Mutating an antibody Fv against a DUF1858 protein

A tryptophan on a helix, with acidic side chains nearby, was the landmark of this site on the target, a DUF1858 domain-containing protein from Lactobacillales. The binder was an antibody Fv. Every structure and binding outcome described here was computed, and none was measured.

Target sequence: MLDNRINIDQPVYKMIQDHPEILDVLVELGFEPLANPTLLQSVGRVTSLRQGAKIINKPLASIIENLEWNGYQIITNQDLTE

Starting Fv: VH: QVQLQQSRAELARPGASVKMSCKASGYTFTSYLMQWVKQRPGQALEWIGYIIPHNGNTKNNQKFKDKATLTADKSSSTAYMQLSSLTSDDSAVYYCARNGPAKIYWGQGTTLTVSS VL: DIVLTQSPAILSVTPGDSVSLSCRASQSYRVPVHWYQQRSHESPRLLITYTSSRASGIPSRFSGNGSGTDFTLNINSVETEDFGMYFCQQFKKLPYTFGGGTKLEIK

Computed backbone of the complex, before any changes:
Amino acid sequence: MLDNRINIDQPVYKMIQDHPEILDVLVELGFEPLANPTLLQSVGRVTSLRQGAKIINKPLASIIENLEWNGYQIITNQDLTE
Amino acid sequence: QVQLQQSRAELARPGASVKMSCKASGYTFTSYLMQWVKQRPGQALEWIGYIIPHNGNTKNNQKFKDKATLTADKSSSTAYMQLSSLTSDDSAVYYCARNGPAKIYWGQGTTLTVSS
Amino acid sequence: DIVLTQSPAILSVTPGDSVSLSCRASQSYRVPVHWYQQRSHESPRLLITYTSSRASGIPSRFSGNGSGTDFTLNINSVETEDFGMYFCQQFKKLPYTFGGGTKLEIK
């Protein structure tokens, strides 16, 4: 069974390592800088999707709805500490 | 340029099975899920399910659980739907559609006619 | 299953009229909807995403809004190419469901 869970609080670099296919979806959603490998390996190691949504001025709820439309289950760091 | 090319129209007898295809081009096939939708003449669209080509996982409408089997071949960028135990109620146009945040691309449809 | 009820079933208008098409979701959840246009013998075409965002390439005469379980597709000054079927779709809860459609036809 393959994992479709996306933690919006983890660094996007780690997220994309775990889910390489998500990169194109994130770029289409508005995260165009992730298509630059240099930025992904630098800024992406310290920036989460939650933080990124704020940076690009998109509501987090909209980001979540789009990812759910693409078959992902959204979790947070709070979900992991329970 | 994104394109979904579906297989040609099918004529089948009741009780048979058919497998139709949806060949994707113009994008990374494994990055987006693929939906399948049924439309009988003059009627609304019905969601059959989707497949995640990257890992082969599917979500199916329970109504079609025993009717439709969804698969994908990453090497040929092609999604497939097999319909089994055909009845006249299965006569419809079947569409594949690629999801996406900003745009949804639809195939041209495959018409299935089930006749005795 | 979330049921989407579209009204009216048929809407007869003259080019240049402005119209509103209704989609109502059953009361289980507040959900965003997509709106599609389907011309005769064609595949569906995405018009509005996430209740109110126009899809790429869609003319500004199309707009969408929603409150609670009630959603509206507006067509400002209908053009001759706009006649056909319109469907709403919810995608928050599986199975995804479509409304029954509204046929927009020339008076």
């Amino acid at each position: 069974m393959l994992d479709n869970r996306i933690n919006i609080d983890q660094p996007v670099y780690k997220m994309i390592q775990d889910h390489p296919e998500i990169l194109d979806v994130l770029v289409e959603l508005g995260f165009e800088p992730l298509a630059n490998p240099t930025l992904l390996q630098s800024v992406g190691r310290v920036t989460s999707l939650r933080q990124g949504a704020k940076i690009i001025n998109k509501p987090l709820a909209s980001i979540i709805e789009n990812l759910e439309w693409n078959g992902y289950q959204i979790i947070t760091n709070q979900d992991l500490t329970e | 340029q994104v394109q979904l090319q579906q297989s040609r129209a099918e004529l089948a007898r009741p009780g048979a099975s058919v497998k139709m295809s949806c060949k994707a081009s113009g994008y990374t096939f494994t990055s987006y899920l693929m939906q399948w939708v049924k439309q009988r003449p003059g009627q609304a669209l019905e969601w059959i399910g989707y497949i995640i080509p990257h890992n082969g996982n599917t979500k199916n409408n329970q109504k079609f659980k025993d009717k439709a089997t969804l698969t994908a071949d990453k090497s040929s960028s092609t999604a497939y739907m097999q319909l089994s135990s055909l009845t006249s109620d299965d006569s419809a146009v079947y569409y594949c559609a690629r999801n996406g945040p900003a745009k949804i691309y639809w195939g041209q449809g495959t018409t299935l006619t089930v006749s005795s | 299953d979330i049921v989407l009820t579209q009204s009216p079933a048929i809407l007869s208008v003259t080019p240049g009229d402005s119209v509103s098409l209704s989609c109502r979701a059953s009361q289980s959840y507040r959900v965003p909807v997509h709106w599609y246009q389907q011309r005769s013998h064609e595949s569906p075409r995405l018009l509005i995403t996430y209740t109110s965002s126009r899809a790429s390439g869609i003319p500004s005469r199309f707009s969408g809004n929603g409150s609670g379980t009630d959603f509206t597709l507006n067509i400002n000054s209908v053009e001759t190419e706009d006649f056909g079927m319109y469907f709403c779709q919810q995608f928050k809860k599986l199975p995804y469901t479509f409304g029954g459609g509204t046929k927009l036809e020339i008076k």

Antibody residues carry HC or LC, for heavy or light chain, and are numbered sequentially along each chain; unprefixed residues are the target's. At the start, Trp69 lay between HC CDR3 and the rings of LC His34, LC Phe91 and LC Tyr96, while HC CDR1 faced Asp24 and Glu28. Each candidate was made from the parent, the best design up to that point.

HC p.Tyr50Val replaced a CDR2 ring that only grazed Gly71. Computed binding went down sharply, and the Fv could not be placed reliably. So faint a contact hardly explained this; the ring may have supported neighbouring loops.

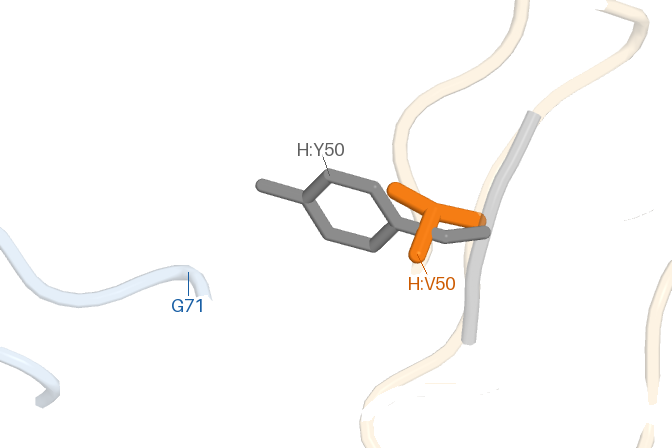
HC p.Tyr50Val laid onto the parent's pose near Gly71, with the old side chain gray, the new one orange and the target blue. In every panel, a dashed line is a polar contact in that particular model; the discussion ignores those that don't recur across predictions.

HC p.Leu33Gln + HC p.Gly100Glu + LC p.Pro32Thr changed a CDR1 leucine resting on Asn70, a CDR3 glycine whose backbone hydrogen-bonded to Trp69, and a CDR1 proline brushing Glu65. Predicted binding was far weaker. No dependable pose emerged, and the blame could not be divided among the mutations.

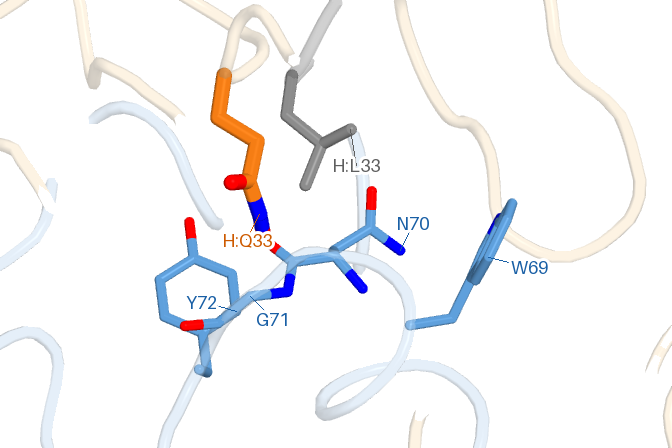
HC p.Leu33Gln with Trp69, Asn70, Gly71 and Tyr72.

HC p.Gly100Leu altered only the glycine bonded to Trp69. The modelled interface deteriorated badly, leaving no trustworthy arrangement. A backbone running so close to the indole probably left little room for a side chain.

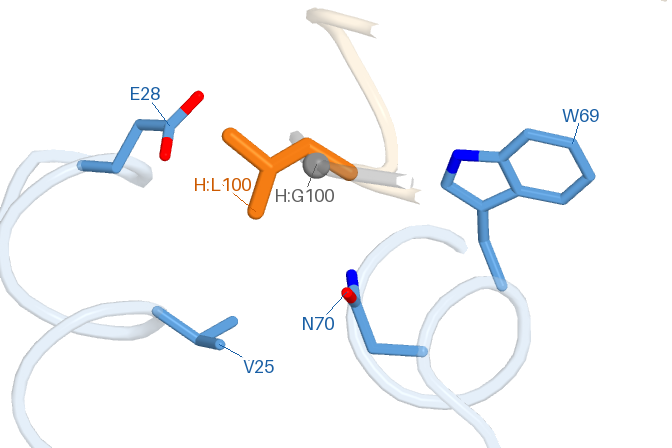
HC p.Gly100Leu laid onto the parent's pose, with Val25, Glu28, Trp69 and Asn70.

HC p.His54Tyr + HC p.Asn55Leu + LC p.Tyr96Trp replaced residues lying against Glu21, Leu2 and Trp69, respectively. Computed binding went up, and this candidate became the parent. In CDR2, HC Tyr54 covered Pro20 and Glu21, and HC Leu55 reached Leu2, Asn4 and Glu21; in CDR3, LC Trp96 stayed on Trp69. HC Ile52 also settled against Gly71, and LC Pro32 against Glu65. Broader nonpolar packing plausibly helped, though no single mutation could be credited.

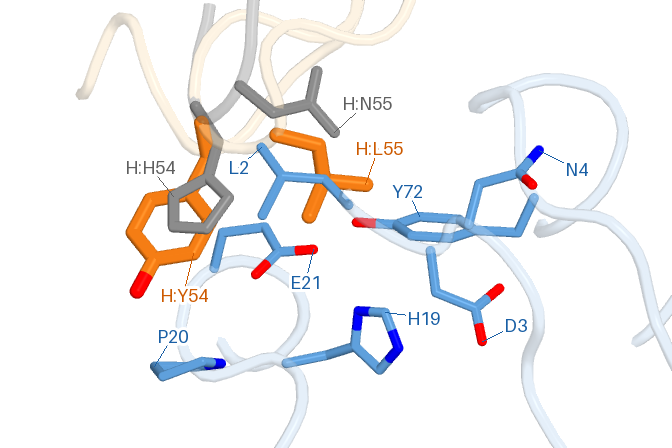
HC p.His54Tyr + HC p.Asn55Leu with target residues including Leu2, Asn4, Pro20 and Glu21.

HC p.Ser31Thr + HC p.Ile52Leu + HC p.Tyr54Trp exchanged a serine hydrogen-bonded to Asp24, the isoleucine on Gly71, and the tyrosine over Pro20 and Glu21. Predicted binding was much weaker, with no reliable pose. Each mutation was chemically conservative, but added bulk or altered branching may have spoiled the fit.

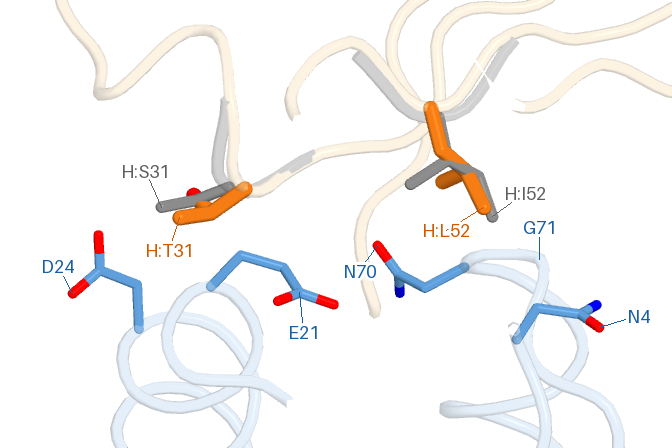
HC p.Ser31Thr + HC p.Ile52Leu laid onto the parent's pose, with Asn4, Glu21, Asp24, Asn70 and Gly71.

HC p.Ile52Phe put a ring in place of the isoleucine touching Gly71. The modelled interface improved, and the mutation was carried forward. HC Phe52 met Tyr72, although the gain could have come from removing the branched isoleucine as much as from pairing the rings.

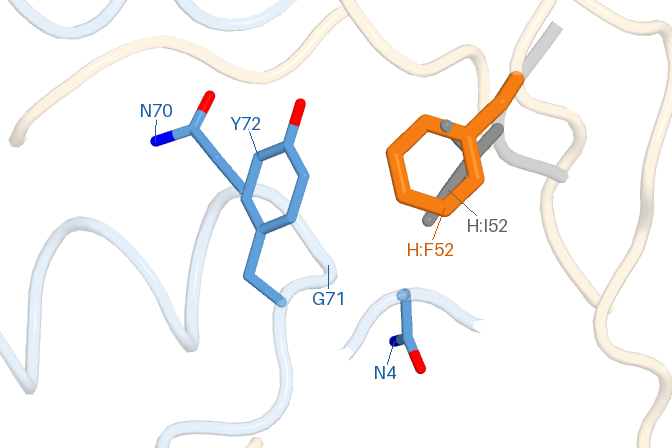
HC p.Ile52Phe with Asn4, Asn70, Gly71 and Tyr72.

HC p.Tyr32Met + HC p.Gln35Leu + HC p.Ile104Tyr came next. The CDR1 tyrosine had lain across Asp24 and Val25 and hydrogen-bonded to Glu28; the glutamine had skimmed Trp69, and the CDR3 isoleucine had pressed against it. Computed binding went down steeply, and the model found no convincing complex. Losing the hydroxyl or crowding Trp69 were both possible causes.

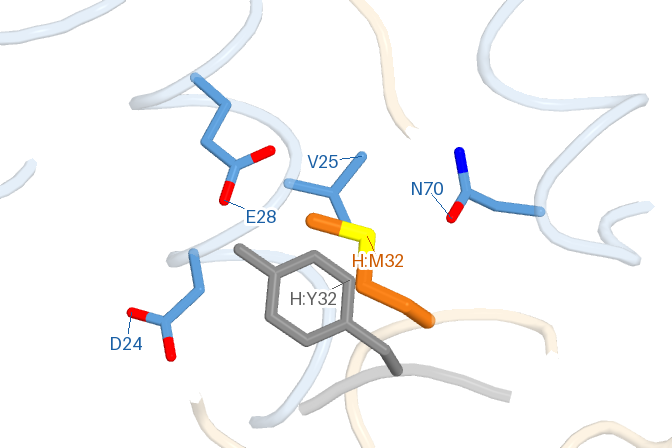
HC p.Tyr32Met with Asp24, Val25, Glu28 and Asn70.

HC p.Tyr50Val + HC p.Phe52His + HC p.Tyr54Pro replaced the CDR2 rings lying on Gly71, on Tyr72, and on Pro20 and Glu21. The modelled interface deteriorated severely. None of the new residues held a contact, and the Fv shifted, parting HC Tyr32 from Asp24, HC Ala102 from Asn66 and HC Lys103 from Glu28. The valine, already damaging alone, may have been sufficient.

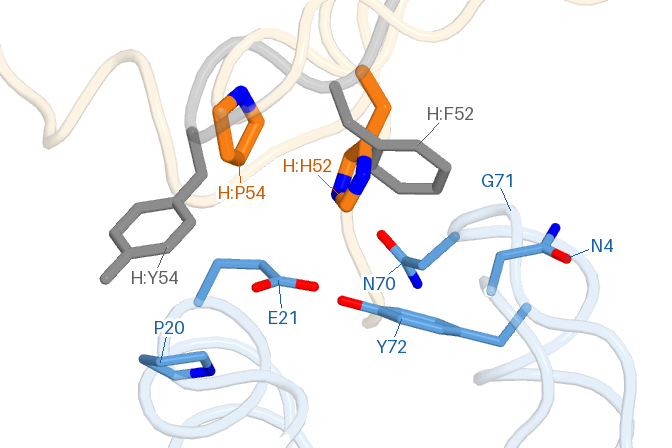
HC p.Phe52His + HC p.Tyr54Pro with target residues including Pro20, Glu21, Gly71 and Tyr72.

HC p.Ile104Val trimmed a methyl group from a side chain against Trp69. Predicted binding was essentially unchanged, and the parent stayed. Valine still reached the indole, suggesting that the extra carbon was dispensable.

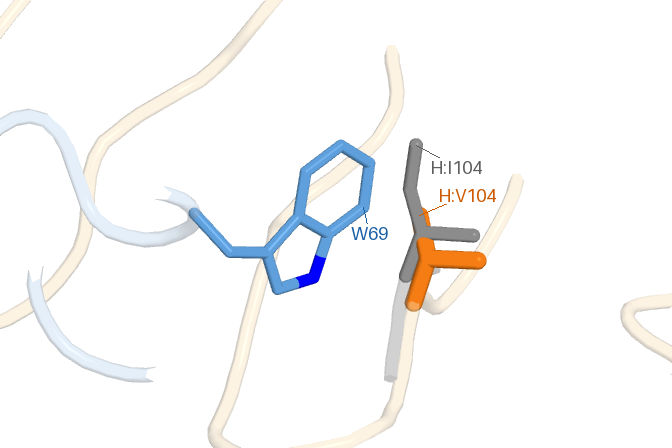
HC p.Ile104Val beside Trp69.

HC p.Gly100Trp placed an indole on the glycine whose backbone bonded to Trp69. Computed binding went down a long way, with no credible placement of the Fv. Like the leucine and the glutamate-bearing candidate, this pointed to a lack of space.

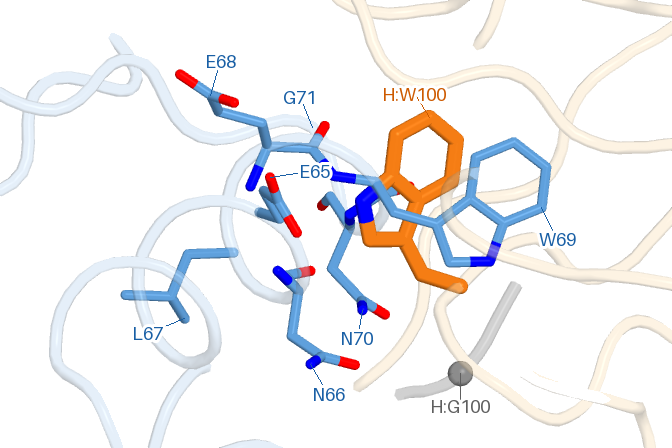
HC p.Gly100Trp laid onto the parent's pose, with Glu65 through Gly71.

HC p.Ser31Tyr enlarged a serine that, in this parent, lightly touched Glu21, Asp24 and Val25. The result was far weaker predicted binding. The ring lay on Glu21, but HC Tyr32 lost Asp24, HC Tyr54 lost Pro20, and HC Lys103 lost its salt bridge to Glu28. Its bulk probably wedged the surfaces apart.

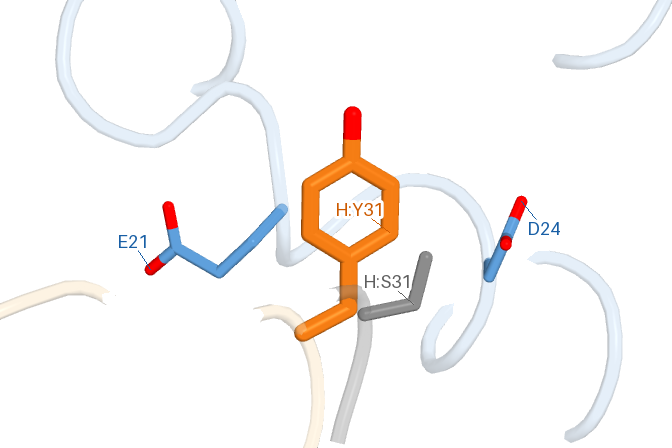
HC p.Ser31Tyr with Glu21 and Asp24.

HC p.Leu33Ile moved the branch point of the side chain resting on Asn70. Predicted binding was stronger, making this the new parent. HC Ile33 contacted both Asn70 and Gly71, and its backbone hydrogen-bonded to Asn70. Branching nearer the main chain may have positioned CDR1 for that bond.

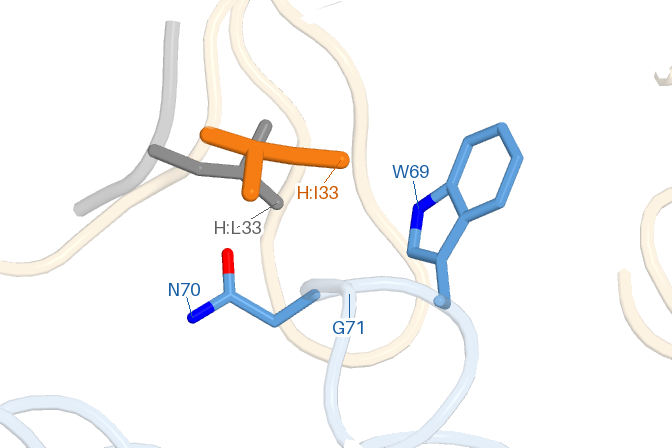
HC p.Leu33Ile with Trp69, Asn70 and Gly71.

HC p.Asn99Tyr replaced a CDR3 asparagine that lay against Trp69 and hydrogen-bonded to its backbone. The modelled interface deteriorated greatly, and no pose could be trusted. Tyrosine was probably too large to reproduce the amide's close approach.

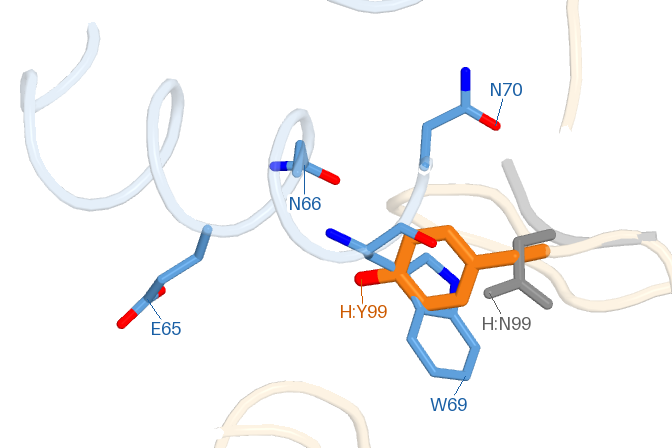
HC p.Asn99Tyr laid onto the parent's pose, with Glu65, Asn66, Trp69 and Asn70.

HC p.Phe52Glu substituted an acid for the ring now touching Glu21 and Tyr72. Computed binding held roughly level, and the parent kept phenylalanine. Glutamate made no lasting contact, so the ring's packing appeared unnecessary in this background.

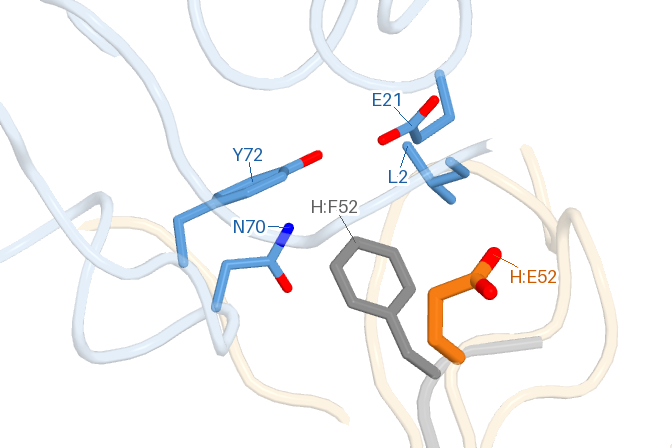
HC p.Phe52Glu with Leu2, Glu21, Asn70 and Tyr72.

HC p.Ile104Val returned on the newer parent, again shortening the side chain against Trp69. The modelled interface was about as good as before, and isoleucine stayed. Valine kept that contact, while HC Pro101 and HC Ala102 lost Asn66 and HC Lys103 lost Glu28, suggesting that those interactions carried little weight.

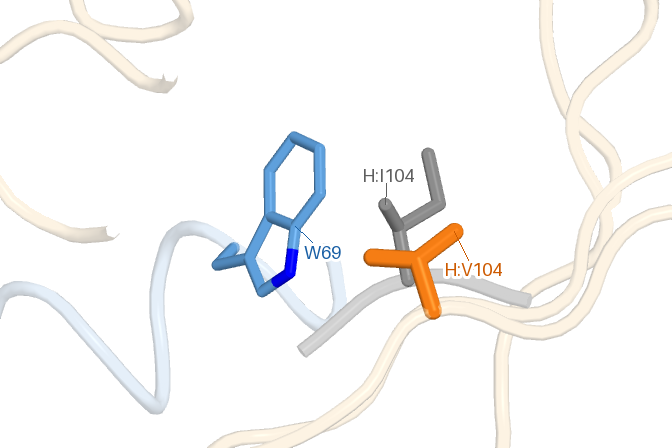
HC p.Ile104Val with Trp69.

HC p.Lys103Arg changed a CDR3 lysine that formed a salt bridge with Glu28 and a backbone hydrogen bond to Trp69. Predicted binding scarcely moved, so the parent was retained. Arginine preserved both interactions, presumably because it too is long and positively charged.

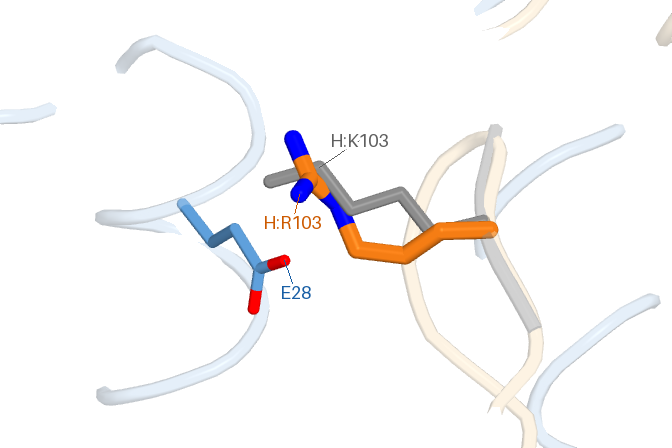
HC p.Lys103Arg with Glu28.

LC p.Pro32Asp replaced the CDR1 proline resting against Glu65. Computed binding went down heavily. Aspartate found no stable partner, and LC Gln89 lost its contact with Trp69. Repulsion from Glu65, a loop loosened without its proline, or both could have been responsible.

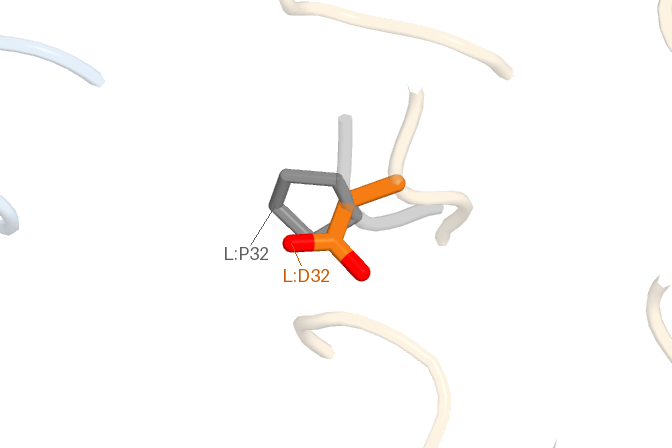
LC p.Pro32Asp with the parent laid onto the new pose and no target residue near enough to draw.

The best design therefore carried HC p.Leu33Ile + HC p.Ile52Phe + HC p.His54Tyr + HC p.Asn55Leu + LC p.Tyr96Trp. Its predicted binding was far stronger than the starting Fv's, and its interface was modelled with confidence.

Final Fv: VH: QVQLQQSRAELARPGASVKMSCKASGYTFTSYIMQWVKQRPGQALEWIGYIFPYLGNTKNNQKFKDKATLTADKSSSTAYMQLSSLTSDDSAVYYCARNGPAKIYWGQGTTLTVSS VL: DIVLTQSPAILSVTPGDSVSLSCRASQSYRVPVHWYQQRSHESPRLLITYTSSRASGIPSRFSGNGSGTDFTLNINSVETEDFGMYFCQQFKKLPWTFGGGTKLEIK

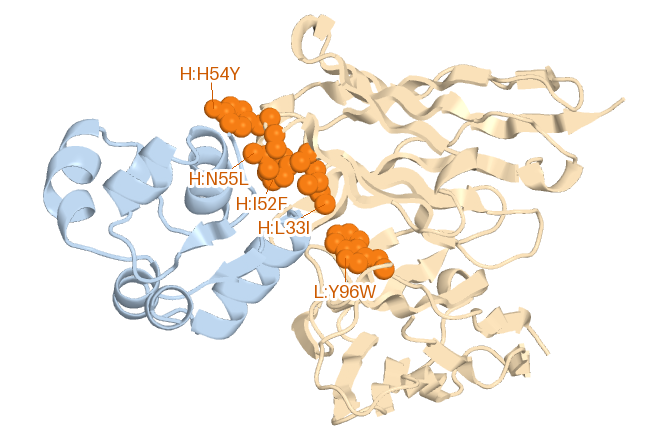
The final complex, with the target pale blue, the Fv pale orange and the side chains that differ from the start as orange spheres.

The predictions favored a snug enclosure for Trp69, with LC His34, LC Phe91 and LC Trp96 supplying rings, and HC Asn99 and HC Gly100 staying small enough to hydrogen-bond at close range. Isoleucine or valine served at HC 104, and lysine or arginine at HC 103, opposite Glu28. Around that core, they favored isoleucine at HC 33 against Asn70 and Gly71, and tyrosine at HC 50. HC Tyr32 by Glu28, and HC Tyr54 and HC Leu55 over Pro20 and Leu2, belonged to the preferred design but were varied only in combinations. At HC 52, phenylalanine beat isoleucine, yet glutamate later did about as well. The mutations to avoid, by these predictions, were bulky side chains at HC 31, HC 99 or HC 100, valine at HC 50, and aspartate at LC 32 beside the target's Glu65.